# Tuning a minibinder against an ArsR-type protein

The binder covers a largely hydrophobic, mostly helical surface with polar and charged residues at its edges. This surface belongs to a bacterial HTH ArsR-type domain-containing protein.

Target sequence: MPKTLPVLDVSGPICCAPVSAAPMTDESALHVALRLKALADPVRIKLMSILLTTSEGEVCTCDLATGVGLSESTVSHHLGQLKKAGMVQAVRRGMNVFYSARPDALDALRVVLDPNCCA

Starting binder, 93 residues: SSFLDFFSEQLDDPGSQNAIRMIESLAERLEASDDPEERERLLDAITALAAFLFLLFLQENKEIDPDEVDRAFDAMQDYSEEIEEIARERSGG

The two are predicted to dock like this:
């Protein structure tokens, strides 16, 4: 796997051994672990909840910081971890950075956890 | 637990159902473990899986009332605190 973990293309099935049927490869386990680790933090969970429920499609760092009651610097750090894990994407618009949830990220994890994956 | 029962009813896909079974199995291991490092790893795994189910629920219910999002988030946090207490009790004993 690459050193960075891009969000997987989910247009076709992700061929995998279900976790309940056979041991995962070391690379697949790392990919799953990185995404799950990114979600194991109350601040990052709250950031994701804002991004998943927003009607605006994307949210700037400043509004995300207001939404969780933390500094922009602290929120930018958490957003960086979510981006590295492939959970969010960012677009720069002038002096501002806007974030959105990647639409396929949670679906990809759901597929990997399906005991009938590739069956 | 009422938290897991709720998601079992709301997310009926095989991946989500497997995640629920994994949480139940990990919680049983947590209750039985005497190793503080294993208990910490089990707690982290349970917390991450619970967060995953919560976020899947939000993704599937985009029109959910913001107050209900807050209540669901608080329920997830309450479950996490319950699991943390279980982890502390075995370590303290």
């Amino acid at each position: 796997m690459p050193k960075t973990l891009p969000v997987l293309d989910v247009s076709g099935p992700i061929c995998c051994a279900p976790v309940s049927a056979a041991p995962m490869t070391d690379e697949s386990a790392l990919h799953v672990a990185l995404r799950l680790k990114a979600l194991a933090d109350p601040v990052r969970i709250k950031l994701m909840s804002i991004l998943l429920t927003t009607s605006e499609g994307e949210v700037c760092t400043c509004d995300l910081a207001t939404g969780v009651g933390l500094s922009e610097s602290t929120v930018s750090h958490h957003l960086g971890q979510l981006k590295k894990a492939g959970m969010v994407q960012a677009v720069r618009r002038g002096m501002n950075v806007f974030y959105s949830a990647r639409p396929d990220a949670l679906d990809a994890l759901r597929v990997v956890l399906d005991p009938n994956c590739c069956a | 637990s009422s938290f897991l029962d709720f998601f079992s009813e709301q997310l009926d896909d095989p991946g989500s159902q497997n995640a629920i079974r994994m949480i139940e199995s990990l919680a049983e291991r947590l209750e039985a473990s005497d190793d503080p490092e294993e208990r910490e790893r089990l707690l982290d795994a349970i917390t991450a899986l619970a967060a995953f189910l919560f976020l899947l629920f939000l993704q599937e219910n985009k029109e959910i009332d913001p107050d209900e999002v807050d209540r669901a988030f608080d329920a997830m946090q309450d479950y996490s605190e319950e699991i943390e207490e279980i982890a502390r009790e075995r370590s303290g004993g």

Nothing here was measured: all structures and outcomes come from computational prediction. Each mutant is built on and compared with the baseline, the best design so far. Mutations are always in the binder.

## V69→R

Problem: V69, in helix 4, grazes target T53. What does arginine do here?

Solution: The mutant is predicted to bind better and becomes the baseline. R69 packs against target S49, I50 and T53 and hydrogen-bonds to T53, while binder I64 also gains contact with T53. Arginine's reach and polar tip probably suit this hydroxyl-bearing edge.

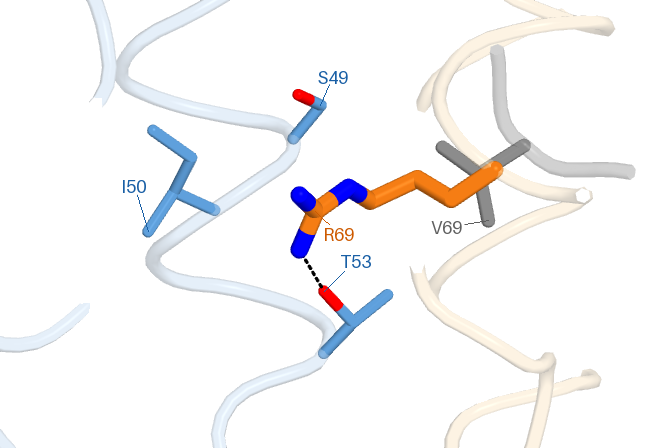
V69→R beside target S49, I50 and T53, with the old side chain gray, the new one orange and target residues blue. These views use one predicted model apiece and draw its polar contacts as dashes; the description keeps to bonds found in a majority of the models.

## D65→S

Problem: Loop residue D65 has no lasting target contact. Does a switch to serine matter?

Solution: The prediction is essentially unchanged, so D65 stays. Serine makes no steady contact either.

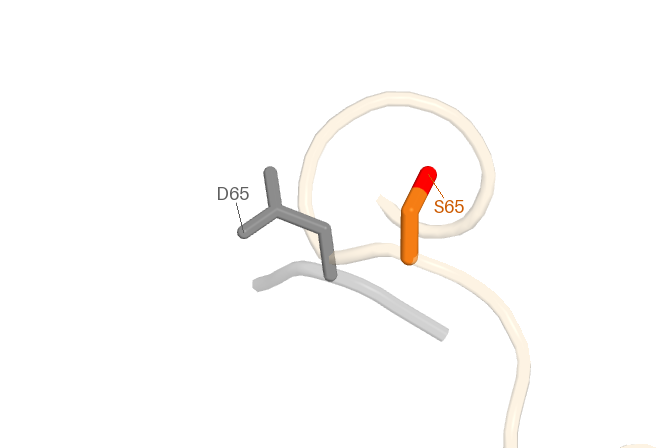
D65→S, with no target residue near enough to draw.

## S16→R

Problem: S16, in helix 2, brushes target R110. How does arginine fare?

Solution: It comes out behind in the prediction and is dropped. R16 finds no steady partner. Repulsion from target R110 is a plausible cause.

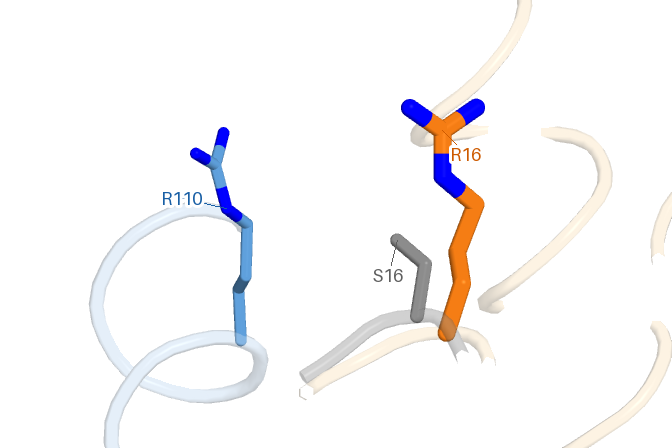
S16→R with target R110.

## T47→V, F54→Y and K62→E

Problem: In helix 3, T47 grazes target A40, and F54 packs against target I45 and S49. Loop residue K62 brushes target L52 and T53. What happens when all three change?

Solution: The result is a predicted loss, and none is kept. Y54 retains target I45 and hydrogen-bonds to S49, V47 loses touch, and E62 remains peripheral. Binder L55 and R69 lose packing on target S49, and I64 on T53. The new hydroxyl may disturb its neighbours, but no mutation can be singled out.

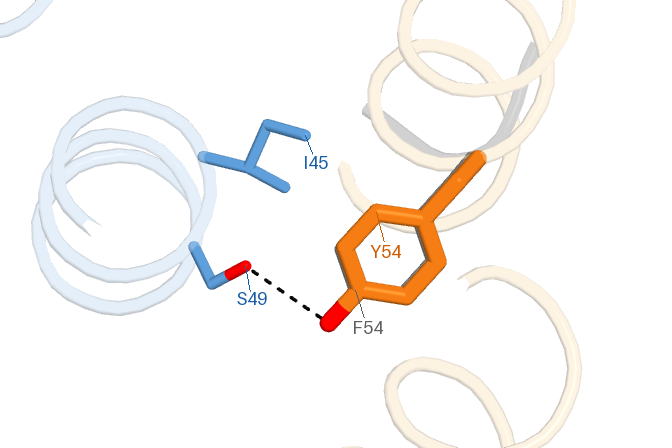
F54→Y with target I45 and S49.

## F52→E

Problem: F52, in helix 3, lies against target L106, L109, R110 and L113. Can glutamate take its place?

Solution: The mutant is predicted to bind worse, so F52 stays. Of those partners, E52 keeps only L109. The binder shifts, losing packing on target L36, L39 and S49. A charge among leucines is probably costly, even with an arginine nearby.

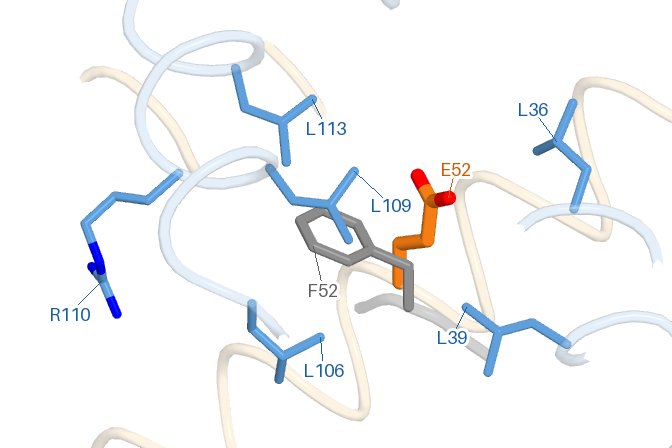
F52→E with target L36, L39, L106, L109, R110 and L113.

## R69→E

Problem: R69 packs against target S49, I50 and T53, hydrogen-bonding to the last. What does reversing its charge do?

Solution: Glutamate brings a predicted loss and is discarded. It only skims target S49 and T53, the hydrogen bond disappears, and binder F54, I64 and F73 lose some packing. It probably lacks the reach, and it cannot donate a hydrogen bond as arginine does.

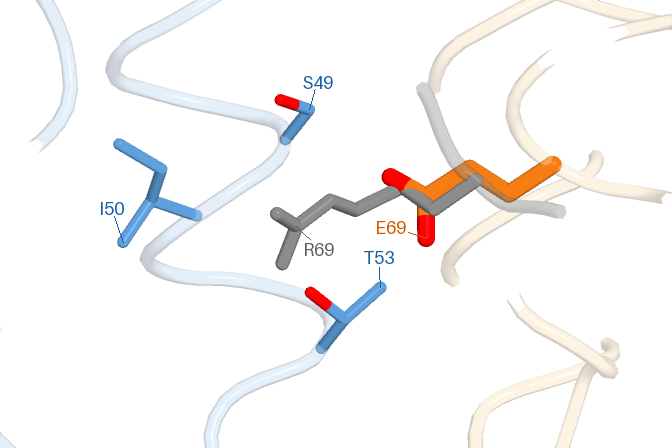
R69→E with target S49, I50 and T53.

## S80→I

Problem: S80, in helix 4, makes no steady target contact. Does isoleucine change anything?

Solution: The mutant comes out ahead in the prediction, and I80 joins the baseline. It has no steady target contact either, so the contacts do not explain the gain.

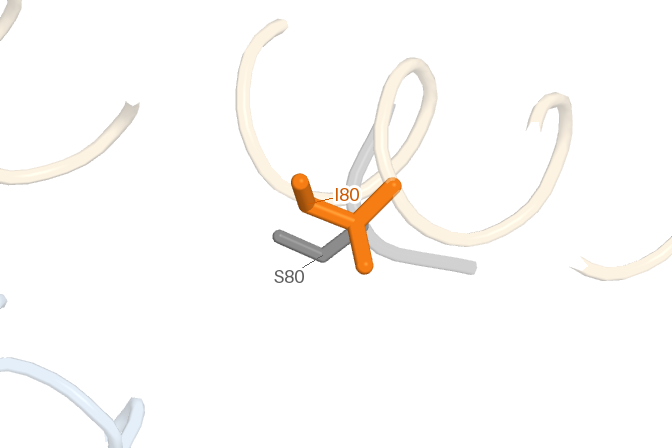
S80→I, with no target residue close enough to show.

## D44→E

Problem: D44, in helix 3, lightly touches target A40. What does a longer acid do?

Solution: The prediction is level, and D44 remains. Glutamate keeps the same charge and the same glancing contact.

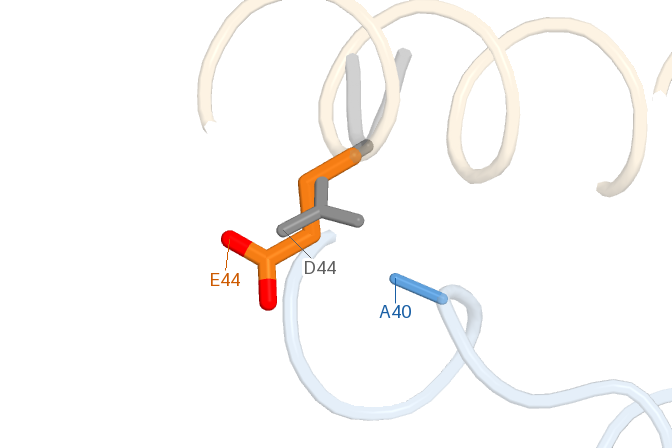
D44→E with target A40.

## K62→P, E63→G and R69→V

Problem: Loop residue K62 brushes target L52 and T53, E63 has no steady partner, and R69 engages target S49, I50 and T53. How does a changed loop fare with the original valine?

Solution: This mutant is predicted to bind worse and is set aside. Neither P62 nor G63 holds a target contact, and V69 merely grazes T53. Binder I64 loses target T53, and F73 loses target P42. Removing arginine is the likely cause, given their earlier comparison, though the loop mutations may contribute.

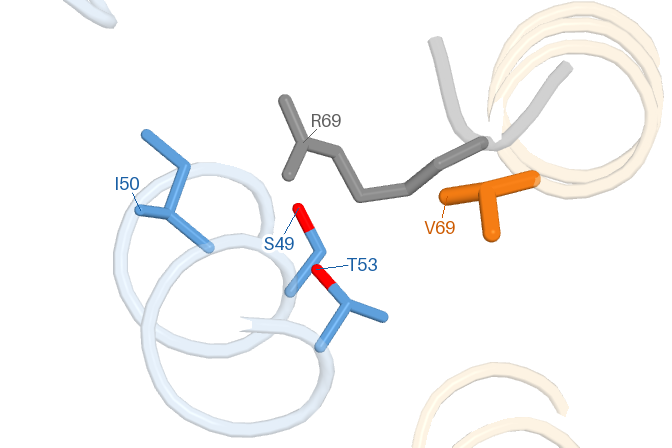
R69→V with target S49, I50 and T53.

## Q59→M

Problem: Q59, in helix 3, packs against target L52 and L106 and hydrogen-bonds to D107. How does methionine compare?

Solution: It comes out behind in the prediction, so Q59 stays. M59 packs against target P103 and L106 but gives up L52 and the hydrogen bond. Glutamine's amide probably suits this boundary between leucines and an acid better.

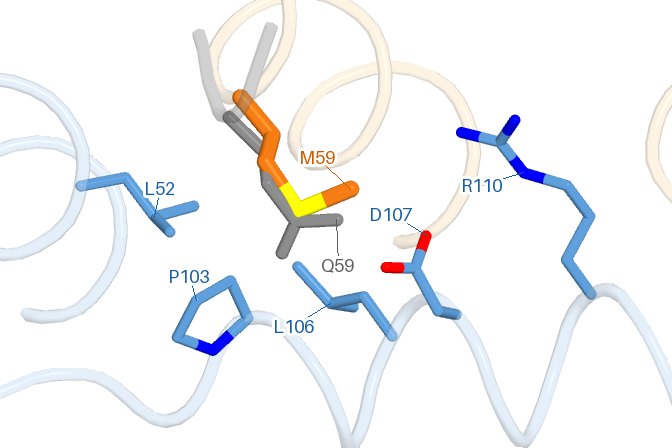
Q59→M with target L52, P103, L106, D107 and R110.

## Q77→N

Problem: Q77, in helix 4, skims target P42. Does a shorter amide matter?

Solution: Predicted binding is about the same, and the baseline stands. N77 skims that proline much as glutamine does.

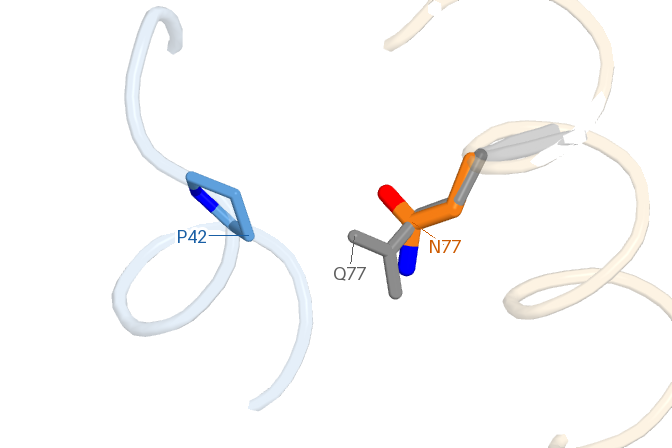
Q77→N with target P42.

## D44→Y, L55→V and R69→K

Problem: D44 grazes target A40. L55, in helix 3, nestles among target L39, M48, S49, L52 and L106, while R69 engages target S49, I50 and T53. What do these mutations do together?

Solution: They cause a large predicted loss, and all are dropped. Y44 packs against target A40, and K69 hydrogen-bonds to target S49 and T53 but loses I50. V55 keeps only target L52 and L106. The shorter valine may underfill a central pocket, although its effect is not isolated.

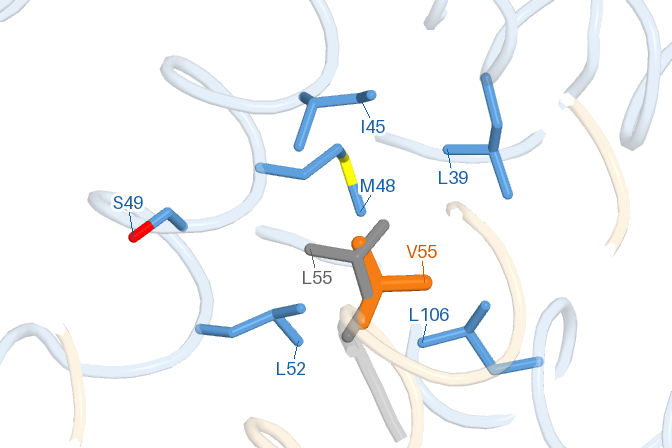
L55→V with target L39, I45, M48, S49, L52 and L106.

## F7→Y, A48→G and Q77→L

Problem: F7, in helix 1, has no steady target contact. A48, in helix 3, rests on target L36, and Q77 skims target P42. How does this combination fare?

Solution: It yields a predicted gain, and all three enter the baseline. L77 packs against target P42. G48 only brushes target L36, L39 and A40, while binder L49 now packs on L36. Y7 stays off the interface. Leucine may suit the nonpolar proline ring, and glycine may let helix 3 settle differently, but the credit cannot be divided.

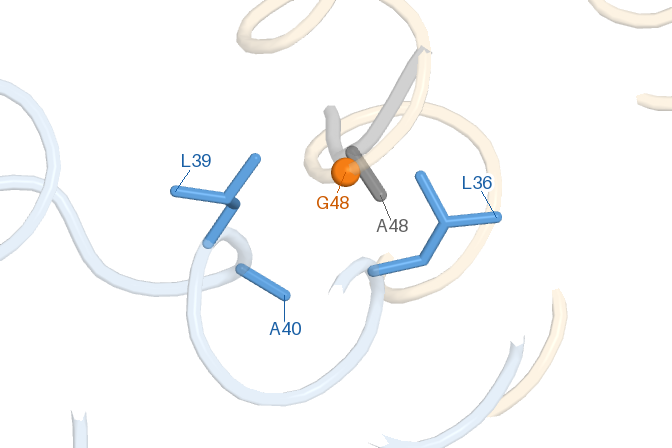
A48→G with target L36, L39 and A40.

## F73→Q

Problem: F73, in helix 4, covers target P42, I45 and K46. What happens with glutamine?

Solution: The mutant is predicted to bind worse, so F73 stays. Q73 keeps target K46 and hydrogen-bonds to S49 but loses P42 and I45. The new bond apparently cannot replace the ring's hydrophobic packing.

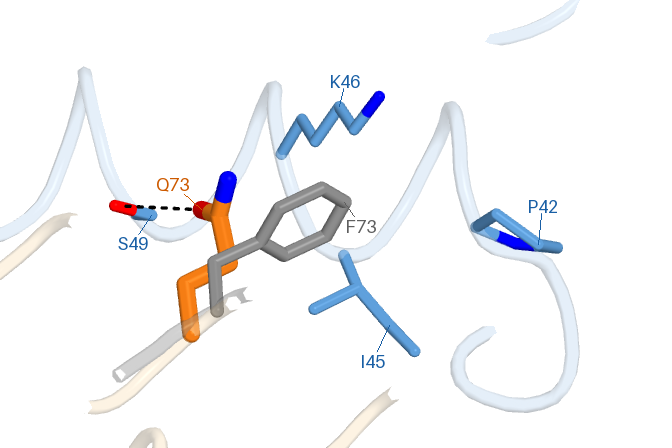
F73→Q with target P42, I45, K46 and S49.

## D12→P, F52→L and K62→P

Problem: Loop residue D12 has no steady partner, F52 now packs against target L109, R110 and L113, and K62 brushes target L52 and T53. What follows from two prolines and a leucine?

Solution: The prediction hardly moves, and the baseline is retained. The prolines add no contacts. The new leucine packs only on target L109, while binder L56 gains target L106 and binder L58 gains target L52. Unlike glutamate, leucine keeps the site hydrophobic, which may explain the tolerance, though the prolines could mask a cost.

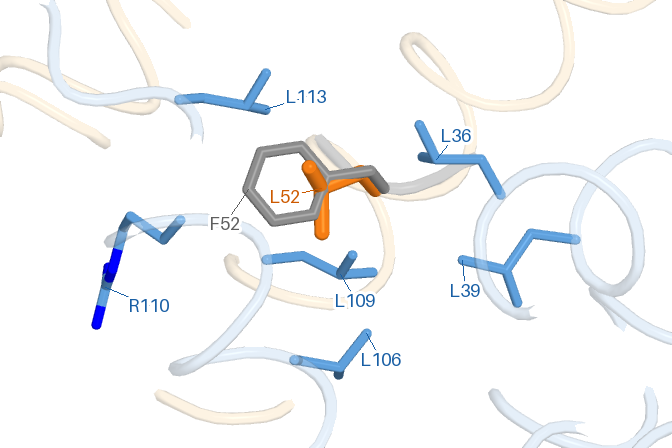
F52→L with target L36, L39, L106, L109, R110 and L113.

## L56→F

Problem: L56, in helix 3, leans on target R110. What does an aromatic ring do here?

Solution: The two designs come out about even in the prediction, so L56 stays. F56 also packs against target R110. Binder L55 gains target I45, while binder E60 loses its salt bridge to R110, changes that may offset each other.

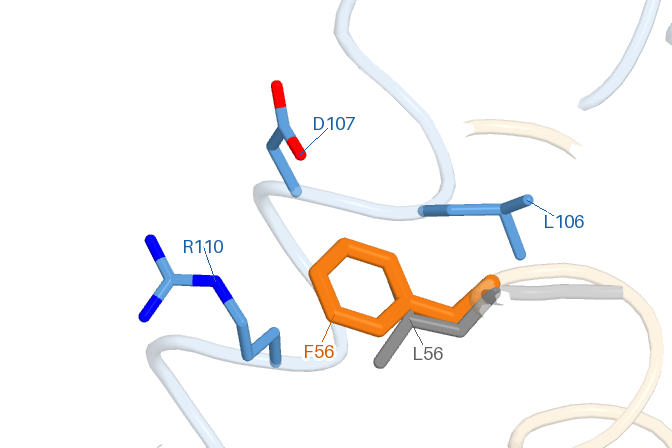
L56→F with target L106, D107 and R110.

## What this target wants

The best design carries F7→Y, A48→G, V69→R, Q77→L and S80→I. It shows a large predicted gain over the start, with a confidently modelled interface.

Final binder: SSFLDFYSEQLDDPGSQNAIRMIESLAERLEASDDPEERERLLDAITGLAAFLFLLFLQENKEIDPDERDRAFDAMLDYIEEIEEIARERSGG

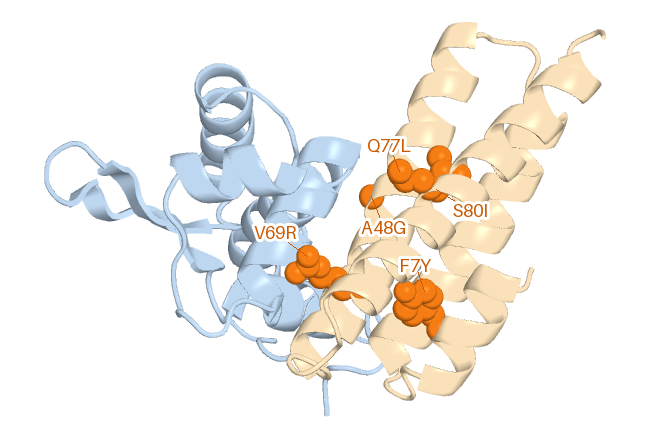
The final complex, with the target pale blue, the binder pale orange and side chains that differ from the start as orange spheres.

The predictions favor a hydrophobic core on binder helix 3. L55 sits among target L39, M48, L52 and L106, F54 covers target I45 and S49, and F52 meets target L109, R110 and L113. Leucine may also serve at binder position 52. On helix 4, they favor F73 over target P42 and I45, with L77 possibly helping.

At the edges, they favor long polar side chains: R69 hydrogen-bonding to target T53, and Q59 to target D107. The final model also has salt bridges from binder D13 and E60 to target R110, and a hydrogen bond from binder N18 to the backbone of target L113, none tested directly.

In the binder, the predictions disfavor an acid at 52 or 69, arginine at 16, and trading away either the amide at 59 or the ring at 73. Shortening L55 and adding a hydroxyl to F54 are also suspect, though each was tried only alongside other mutations.